Client: The target is a pyridoxamine 5'-phosphate oxidase N-terminal domain-containing protein from Actinomycetes.

Target sequence: MELTGMDSGSHGVAIRMNSPRDDLDPDLLRIVADHQESILITLRRDGRPQSSNVIHLWEPETASALISVTAPRAKSRNVERDPRVSLHVLGDGFFSAYAVAEGTGTLSPVAAAPDDPTVDLLVDWYRAFRNEDHPDWDDYRAAMVREQRRLLRVRVERVYGMTRLPR

Starting minibinder: MDDDDDYRLNDRDRREEMREFLRELRQHARRIVEIVEALAEVASSGSGDPEELAELLKELRKEVVKAEDLVWNFFTDPV

Predicted complex (target, then binder):
Amino acid sequence: MELTGMDSGSHGVAIRMNSPRDDLDPDLLRIVADHQESILITLRRDGRPQSSNVIHLWEPETASALISVTAPRAKSRNVERDPRVSLHVLGDGFFSAYAVAEGTGTLSPVAAAPDDPTVDLLVDWYRAFRNEDHPDWDDYRAAMVREQRRLLRVRVERVYGMTRLPR
Amino acid sequence: MDDDDDYRLNDRDRREEMREFLRELRQHARRIVEIVEALAEVASSGSGDPEELAELLKELRKEVVKAEDLVWNFFTDPV
Repeated sequence: MELTGMDSGSHGVAIRMNSPRDDLDPDLLRIVADHQESILITLRRDGRPQSSNVIHLWEPETASALISVTAPRAKSRNVERDPRVSLHVLGDGFFSAYAVAEGTGTLSPVAAAPDDPTVDLLVDWYRAFRNEDHPDWDDYRAAMVREQRRLLRVRVERVYGMTRLPR
Repeated sequence: MDDDDDYRLNDRDRREEMREFLRELRQHARRIVEIVEALAEVASSGSGDPEELAELLKELRKEVVKAEDLVWNFFTDPV
């Protein structure tokens, strides 16, 4: 929890602890935070953009998007080779707001055992995605290993797009 | 693998993934039907053991969640 009572008595111009990135447009970041469906763009070996549908979660503490991927997919292999990625997030439709988050992708190790740290990360990811516990965590953990899952973290460095006017 | 950038260009592999997805989804559907039939049997038994019903409902939820996860995984896949 970053909003503890530590803000009491703090005044004036000072660097705030745990503040969001002030070099990123907060209205555009809210689009990223408020939507979970997006298009991940990675770079093929020849430099051509490759896009894919993903589910992302926003981690505000690190200004990062978290994505569960499988190791054999192109998106995972592309990021291993070239970590530059973009995440295109649509608001409520084509003529609605959108944000494009540009950043650097890092990959956890591939899930190798049901109790390894990668699977712990994937459990946390799923719980946040569903906003509830999985009804059978043992089965979920086993599935992460079978599927060769890993966590892709996109640390956002730039964001651009279009926000809607206030209603 | 020199063509590791574009999984979607192989139509045969994509059809095989669809078949496997449907096979797994059908297996979940069959287990769901089996659990519903067991629920119906317990509910019609006259005594309706509440603990047995609760366990069957937990198993039903597990299968439903697994089927939903399978659908999400399939739609976030192609490359």

Consultant: Every structure and every effect on binding here is a computed prediction, not a measurement.

Client: What are the binder edits Tyr7 to Gly, Arg8 to Glu and Ala40 to Ile likely to do to binding?

Consultant: Likely enhance it. In the binder's opening loop, Tyr7 only grazes target Gln50, whereas Gly7 forms a backbone-to-backbone hydrogen bond with target Ala74. Arg8 has no steady partner, but Glu8 makes a salt bridge with target Arg44 and a hydrogen bond with Gln50, suggesting that an acid suits this basic patch. Position 40, in helix 1, makes no lasting contact either way. This mutant becomes the parent sequence.

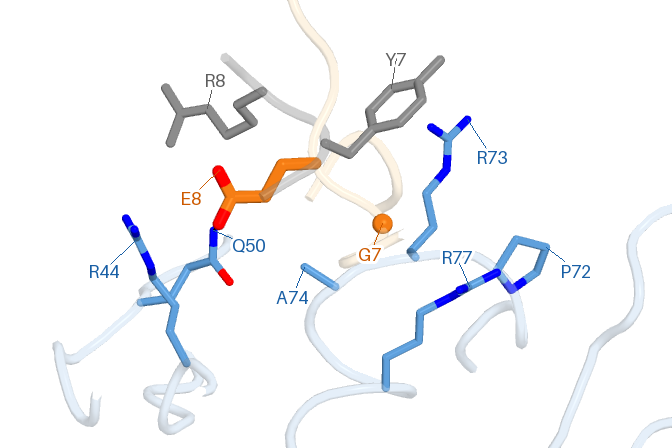
Tyr7 to Gly and Arg8 to Glu, with old side chains gray, new ones orange, and target residues including Arg44, Gln50 and Ala74 blue. The close-ups each come from a single predicted structure, whose polar contacts are dashed; the discussion ignores those that don't recur across predictions.

Client: With Gly7 to Pro, Glu17 to Met and Arg61 to Leu, would the binder hold on more firmly?

Consultant: No, less firmly, by prediction, so the parent sequence stays. The mutant cannot be placed reliably. Proline may distort the loop at target Ala74, while Met17 and Leu61, one in each helix, lack the charge for salt bridges to target Arg73 and Glu132.

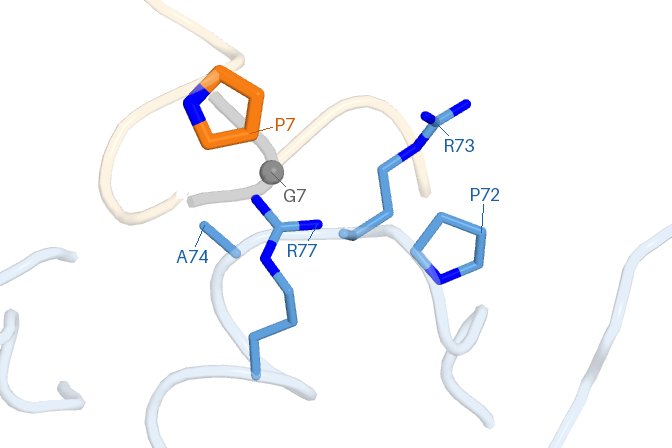
Gly7 to Pro beside target Pro72, Arg73, Ala74 and Arg77.

Client: Is binding worse or better with Leu9 to Phe and Lys66 to Arg?

Consultant: Predicted worse, so neither is kept. Loop residue Leu9 brushes target Arg73, and Lys66 in helix 2 pairs with target Asp136 and Asp139. Arginine preserves the charge, so size or shape at either position may matter, but there is no dependable pose to check.

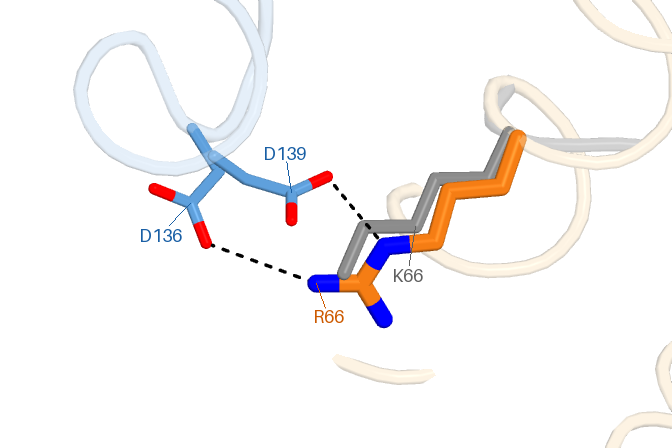
Lys66 to Arg beside target Asp136 and Asp139.

Client: How should a mutant with Glu17 to Asp, Arg61 to Tyr and Asp69 to Gln rank against the parent sequence?

Consultant: Below it in predicted binding, and it is dropped. In the parent sequence, Asp69 in helix 2 hydrogen-bonds to target Tyr126 and His134 and pairs with Arg130. The edits remove the charges facing target Arg130 and Glu132 and shorten the acid reaching Arg73. Any might contribute, as the mutant's placement is uncertain.

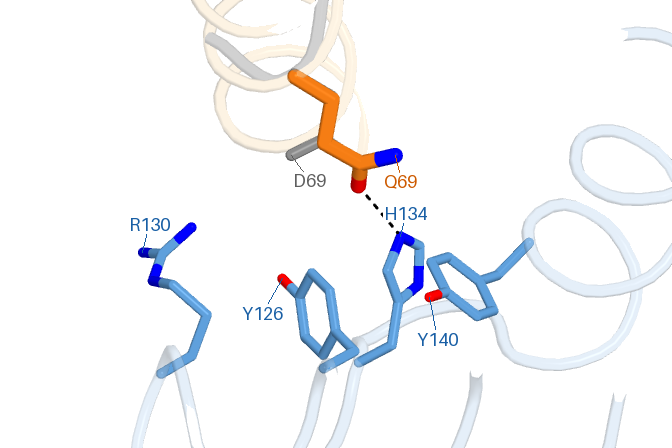
Asp69 to Gln among target Tyr126, Arg130 and His134.

Client: Might Glu17 to Leu, Glu68 to Leu and Asp77 to Asn make it bind more poorly?

Consultant: No; modelled binding is similar, and the parent sequence stands. Positions 17 and 77 lose salt bridges to target Arg73, and position 68 loses one to target Arg130. Asn77, ending helix 2, keeps the hydrogen bonds to target Thr70 and Arg73. Those salt bridges appear dispensable in this combination.

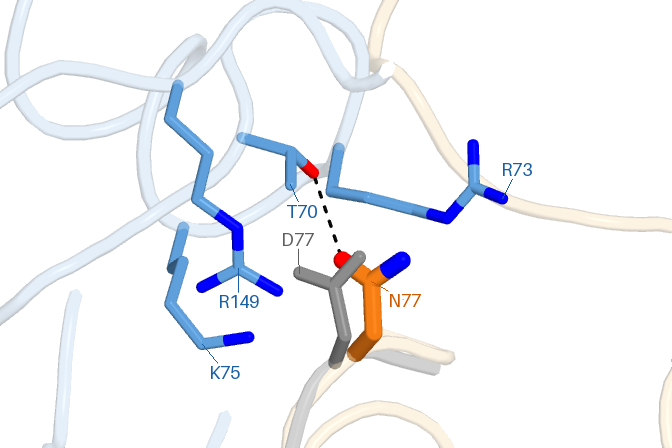
Asp77 to Asn near target Thr70, Arg73 and Arg149.

Client: What are Lys66 to Arg, Glu68 to Val and Phe75 to Pro likely to do?

Consultant: Likely diminish binding greatly, so they are discarded. No trustworthy pose emerges. Phe75 only skims target Asn53, but proline could disrupt the end of helix 2. The other edits alter the partners of target Asp136, Asp139 and Arg130, so proline cannot take sole blame.

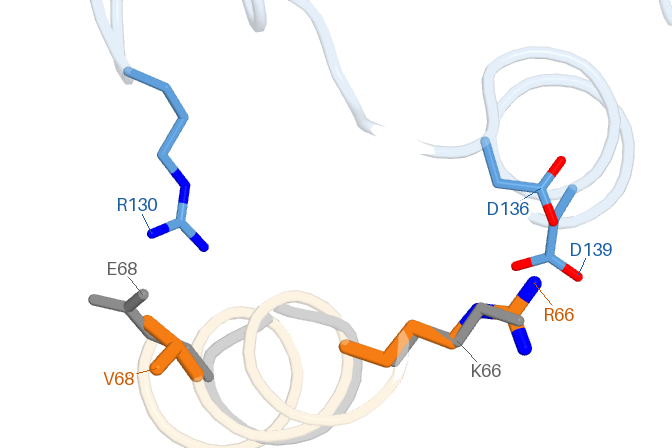
Lys66 to Arg and Glu68 to Val, overlaid on the parent pose near target Arg130, Asp136 and Asp139.

Client: Would Glu68 to Asp, Asn73 to Gln and Val79 to Lys give a firmer hold?

Consultant: No, a far weaker one is predicted, and none is kept. With the pose unresolved, I can only infer why. Terminal Val79 rests against target Gln50 and Ser52, and lysine would bring positive charge near target Lys75. Changed lengths at 68 and 73 might also disturb bonds to target Arg130 and Arg149.

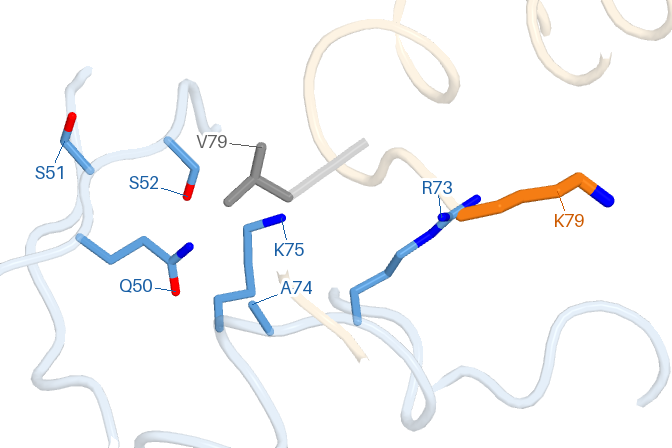
Val79 to Lys, overlaid on the parent pose near target Gln50, Ser52 and Lys75.

Client: Is binding worse or better with Asp5 to Glu and Pro78 to Gln?

Consultant: Predicted better, and both loop edits join the parent sequence. Glu5 keeps a backbone hydrogen bond to target Arg77 but loses the salt bridge, while position 78 still just grazes target Arg73. The benefit may be indirect: binder Asp6 gains a salt bridge to target Arg45, and binder Asp77 settles against target Arg73.

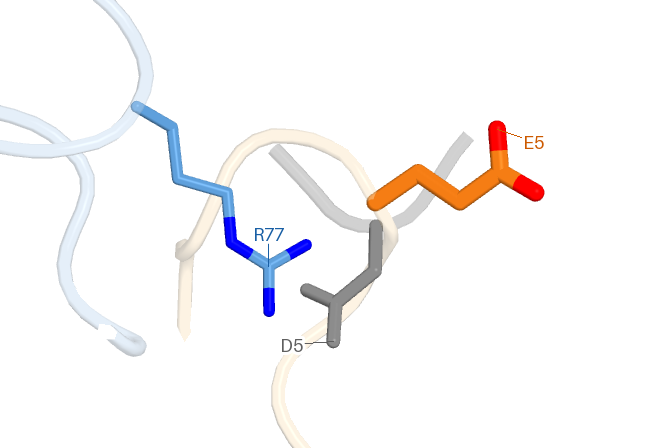
Asp5 to Glu beside target Arg77.

Client: Where should a mutant with Asp3 to Ala and Leu57 to Arg rank?

Consultant: Above the parent sequence in predicted binding, so it takes over. The contacts don't readily explain this. Ala3 gives up loop packing against target Pro72 and a salt bridge to Arg73, and position 57 in helix 2 has no steady contact before or after. Binder Arg61 does gain packing against target Pro135.

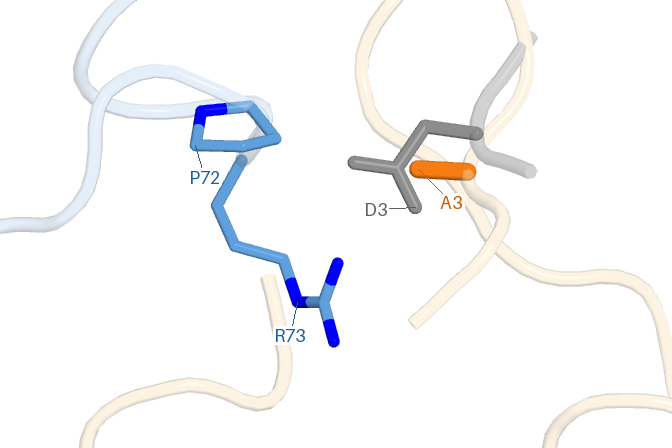
Asp3 to Ala beside target Pro72 and Arg73.

Client: Might Thr76 to Glu and Gln78 to Val bind more poorly?

Consultant: Yes, far poorer binding is expected, so both are dropped. Thr76 nestles against the target strand at Asn53, Val54 and Ile55, with a backbone hydrogen bond to Lys75. Glu76 trades all that for a salt bridge to target Arg149, and binder Asp77 loses its bridge to target Arg73. Position 78 stays peripheral, so I suspect the long, charged glutamate fits the strand poorly.

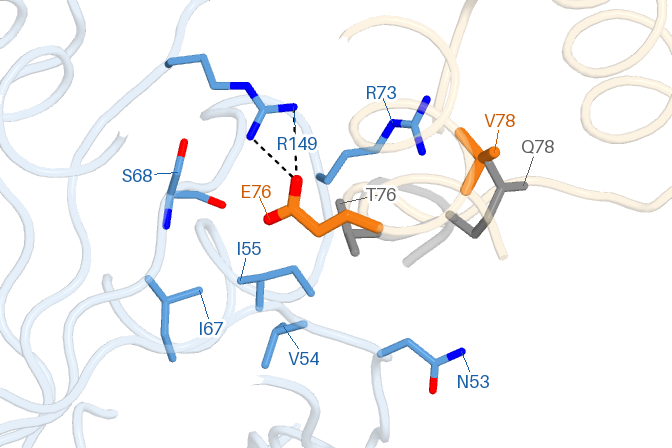
Thr76 to Glu and Gln78 to Val near target Asn53, Val54, Ile55, Arg73 and Arg149.

Client: What are Glu5 to Asp, Glu68 to Met and Asp69 to Asn likely to do?

Consultant: Likely diminish binding, leaving the parent sequence unchanged. Asp5 retains the backbone bond to target Arg77, but positions 68 and 69 both lose salt bridges to target Arg130. Asn69 keeps target His134 while losing Tyr126, so this patch may give up too much without replacement.

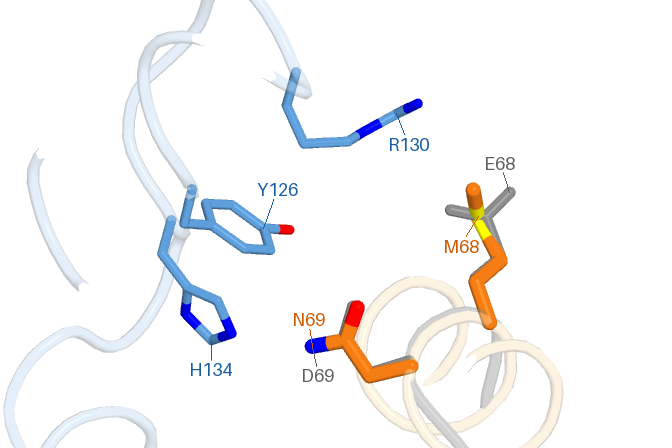
Asp69 to Asn and Glu68 to Met near target Tyr126, Arg130 and His134.

Client: With Asp69 to Met and Trp72 to Ile, would it hold on more firmly?

Consultant: Yes, more firmly, as modelled, and both enter the parent sequence. Met69 exchanges aspartate's polar bonds for packing against target Tyr126, Phe129 and Arg130. Nearby in helix 2, the smaller Ile72 keeps target Phe129 but loses Ile55 and Arg130. A flexible nonpolar chain plausibly suits those aromatic rings in a way Asn69 and Gln69 do not, though neither edit appears alone.

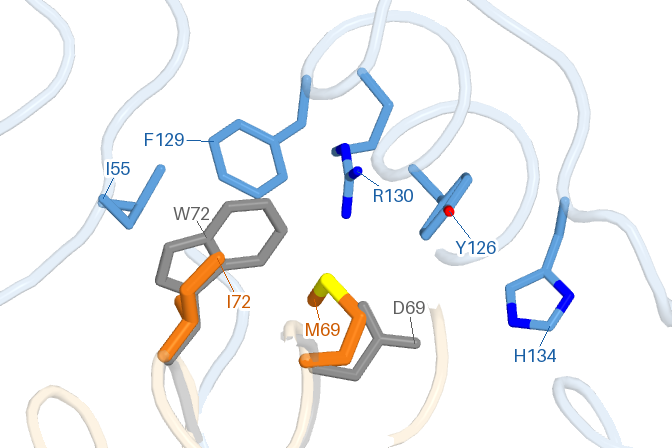
Asp69 to Met and Trp72 to Ile near target Ile55, Tyr126, Phe129 and Arg130.

Client: Is binding worse or better with Ala3 to Lys, Glu8 to Lys and Phe75 to Val?

Consultant: Predicted worse, so none carries forward. Lys8 loses target Arg44 and Gln50, Lys3 finds no steady partner, and binder Gly7 loses its backbone bonds to target Arg73 and Ala74. The target's arginines probably repel the more positive loop. Val75, like phenylalanine, hardly reaches target Asn53.

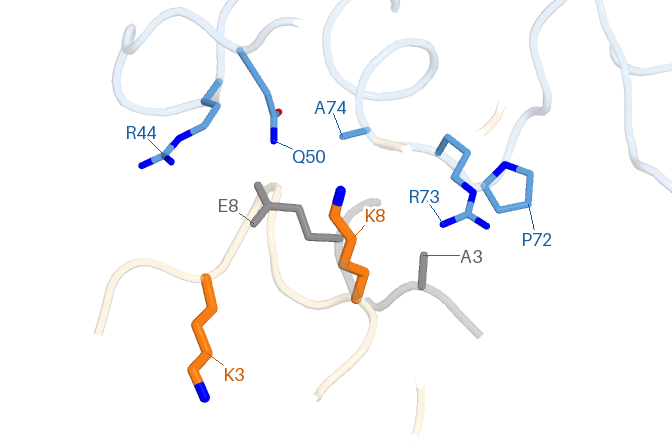
Glu8 to Lys and Ala3 to Lys near target Arg44, Gln50, Pro72 and Arg73.

Client: How should a mutant with Phe75 to Pro, Gln78 to Leu and Val79 to Phe rank?

Consultant: Far below the parent sequence in predicted binding, and it is set aside. Gln78 and Val79 tie the binder's tail to target Arg73, Ala74 and Lys75 through backbone hydrogen bonds. Proline or added bulk could upset that arrangement, though no reliable pose shows it. Both mutants carrying Pro75 fare very badly.

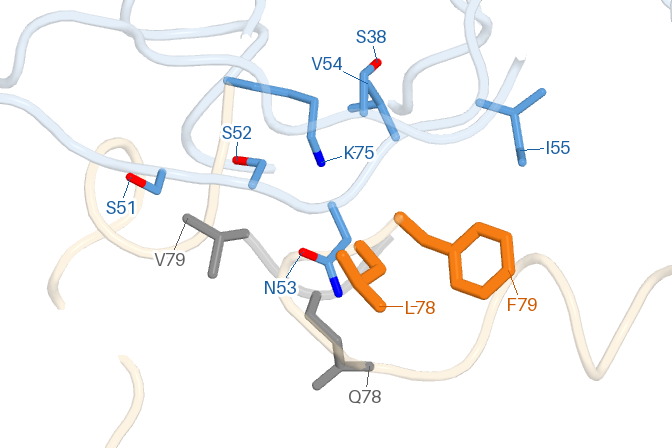
Val79 to Phe and Gln78 to Leu, overlaid on the parent pose near target Ser52, Asn53 and Lys75.

Client: Might Glu8 to Asp, Glu17 to Leu and Val79 to Met bind more poorly?

Consultant: Yes, poorer binding is expected, so the parent sequence stays. Asp8 retains target Arg44 and Gln50, and Met79 keeps valine's contacts while adding target Ser52. Leu17 loses the salt bridge to target Arg73, but an earlier mutant tolerates that edit, so the cause is unclear.

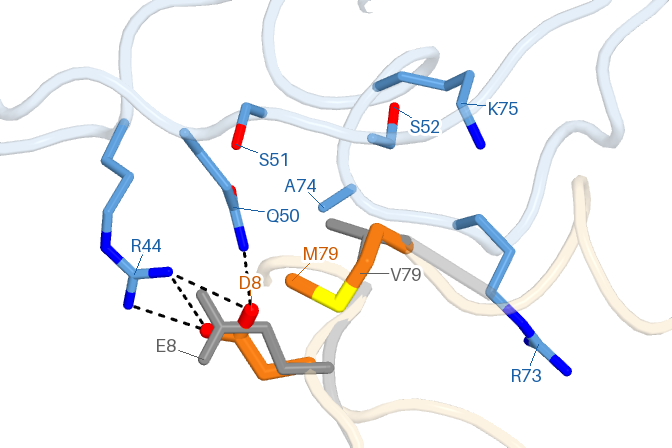
Val79 to Met and Glu8 to Asp near target Arg44, Gln50, Ser52 and Lys75.

Client: Which design is best overall?

Consultant: The one carrying Ala3, Glu5, Gly7, Glu8, Ile40, Arg57, Met69, Ile72 and Gln78. Its predicted binding is far better than the start's, with a confidently modelled interface.

Final sequence: MDADEDGELNDRDRREEMREFLRELRQHARRIVEIVEALIEVASSGSGDPEELAELRKELRKEVVKAEMLVINFFTDQV

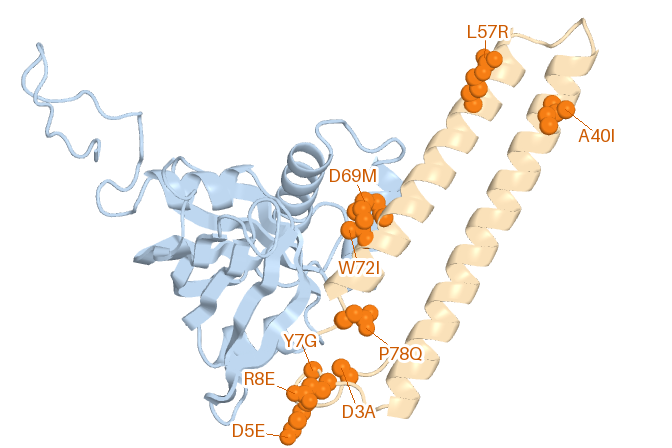
The final complex, with the target pale blue, the binder pale orange, and side chains that differ from the start as orange spheres.

Client: What does this target want from a binder?

Consultant: The predictions favor an acidic opening loop, with Asp6 and Glu8 facing target Arg45 and Arg44, and Gly7 bonding to the backbone of target Ala74. In helix 2, they favor nonpolar Met69 and Ile72 together at the target's Tyr126 and Phe129 patch, with basic Arg61 and Lys66 facing target Glu132, Asp136 and Asp139. Further along, polar Asn73 and Asp77 meet target Arg149, compact Thr76 fits the target strand, and a tail ending in Val79 makes backbone bonds.

Because the edits come in groups, the warnings are tentative: avoid lysine at binder positions 8 and 79, glutamate at 76, and proline at 7 or 75.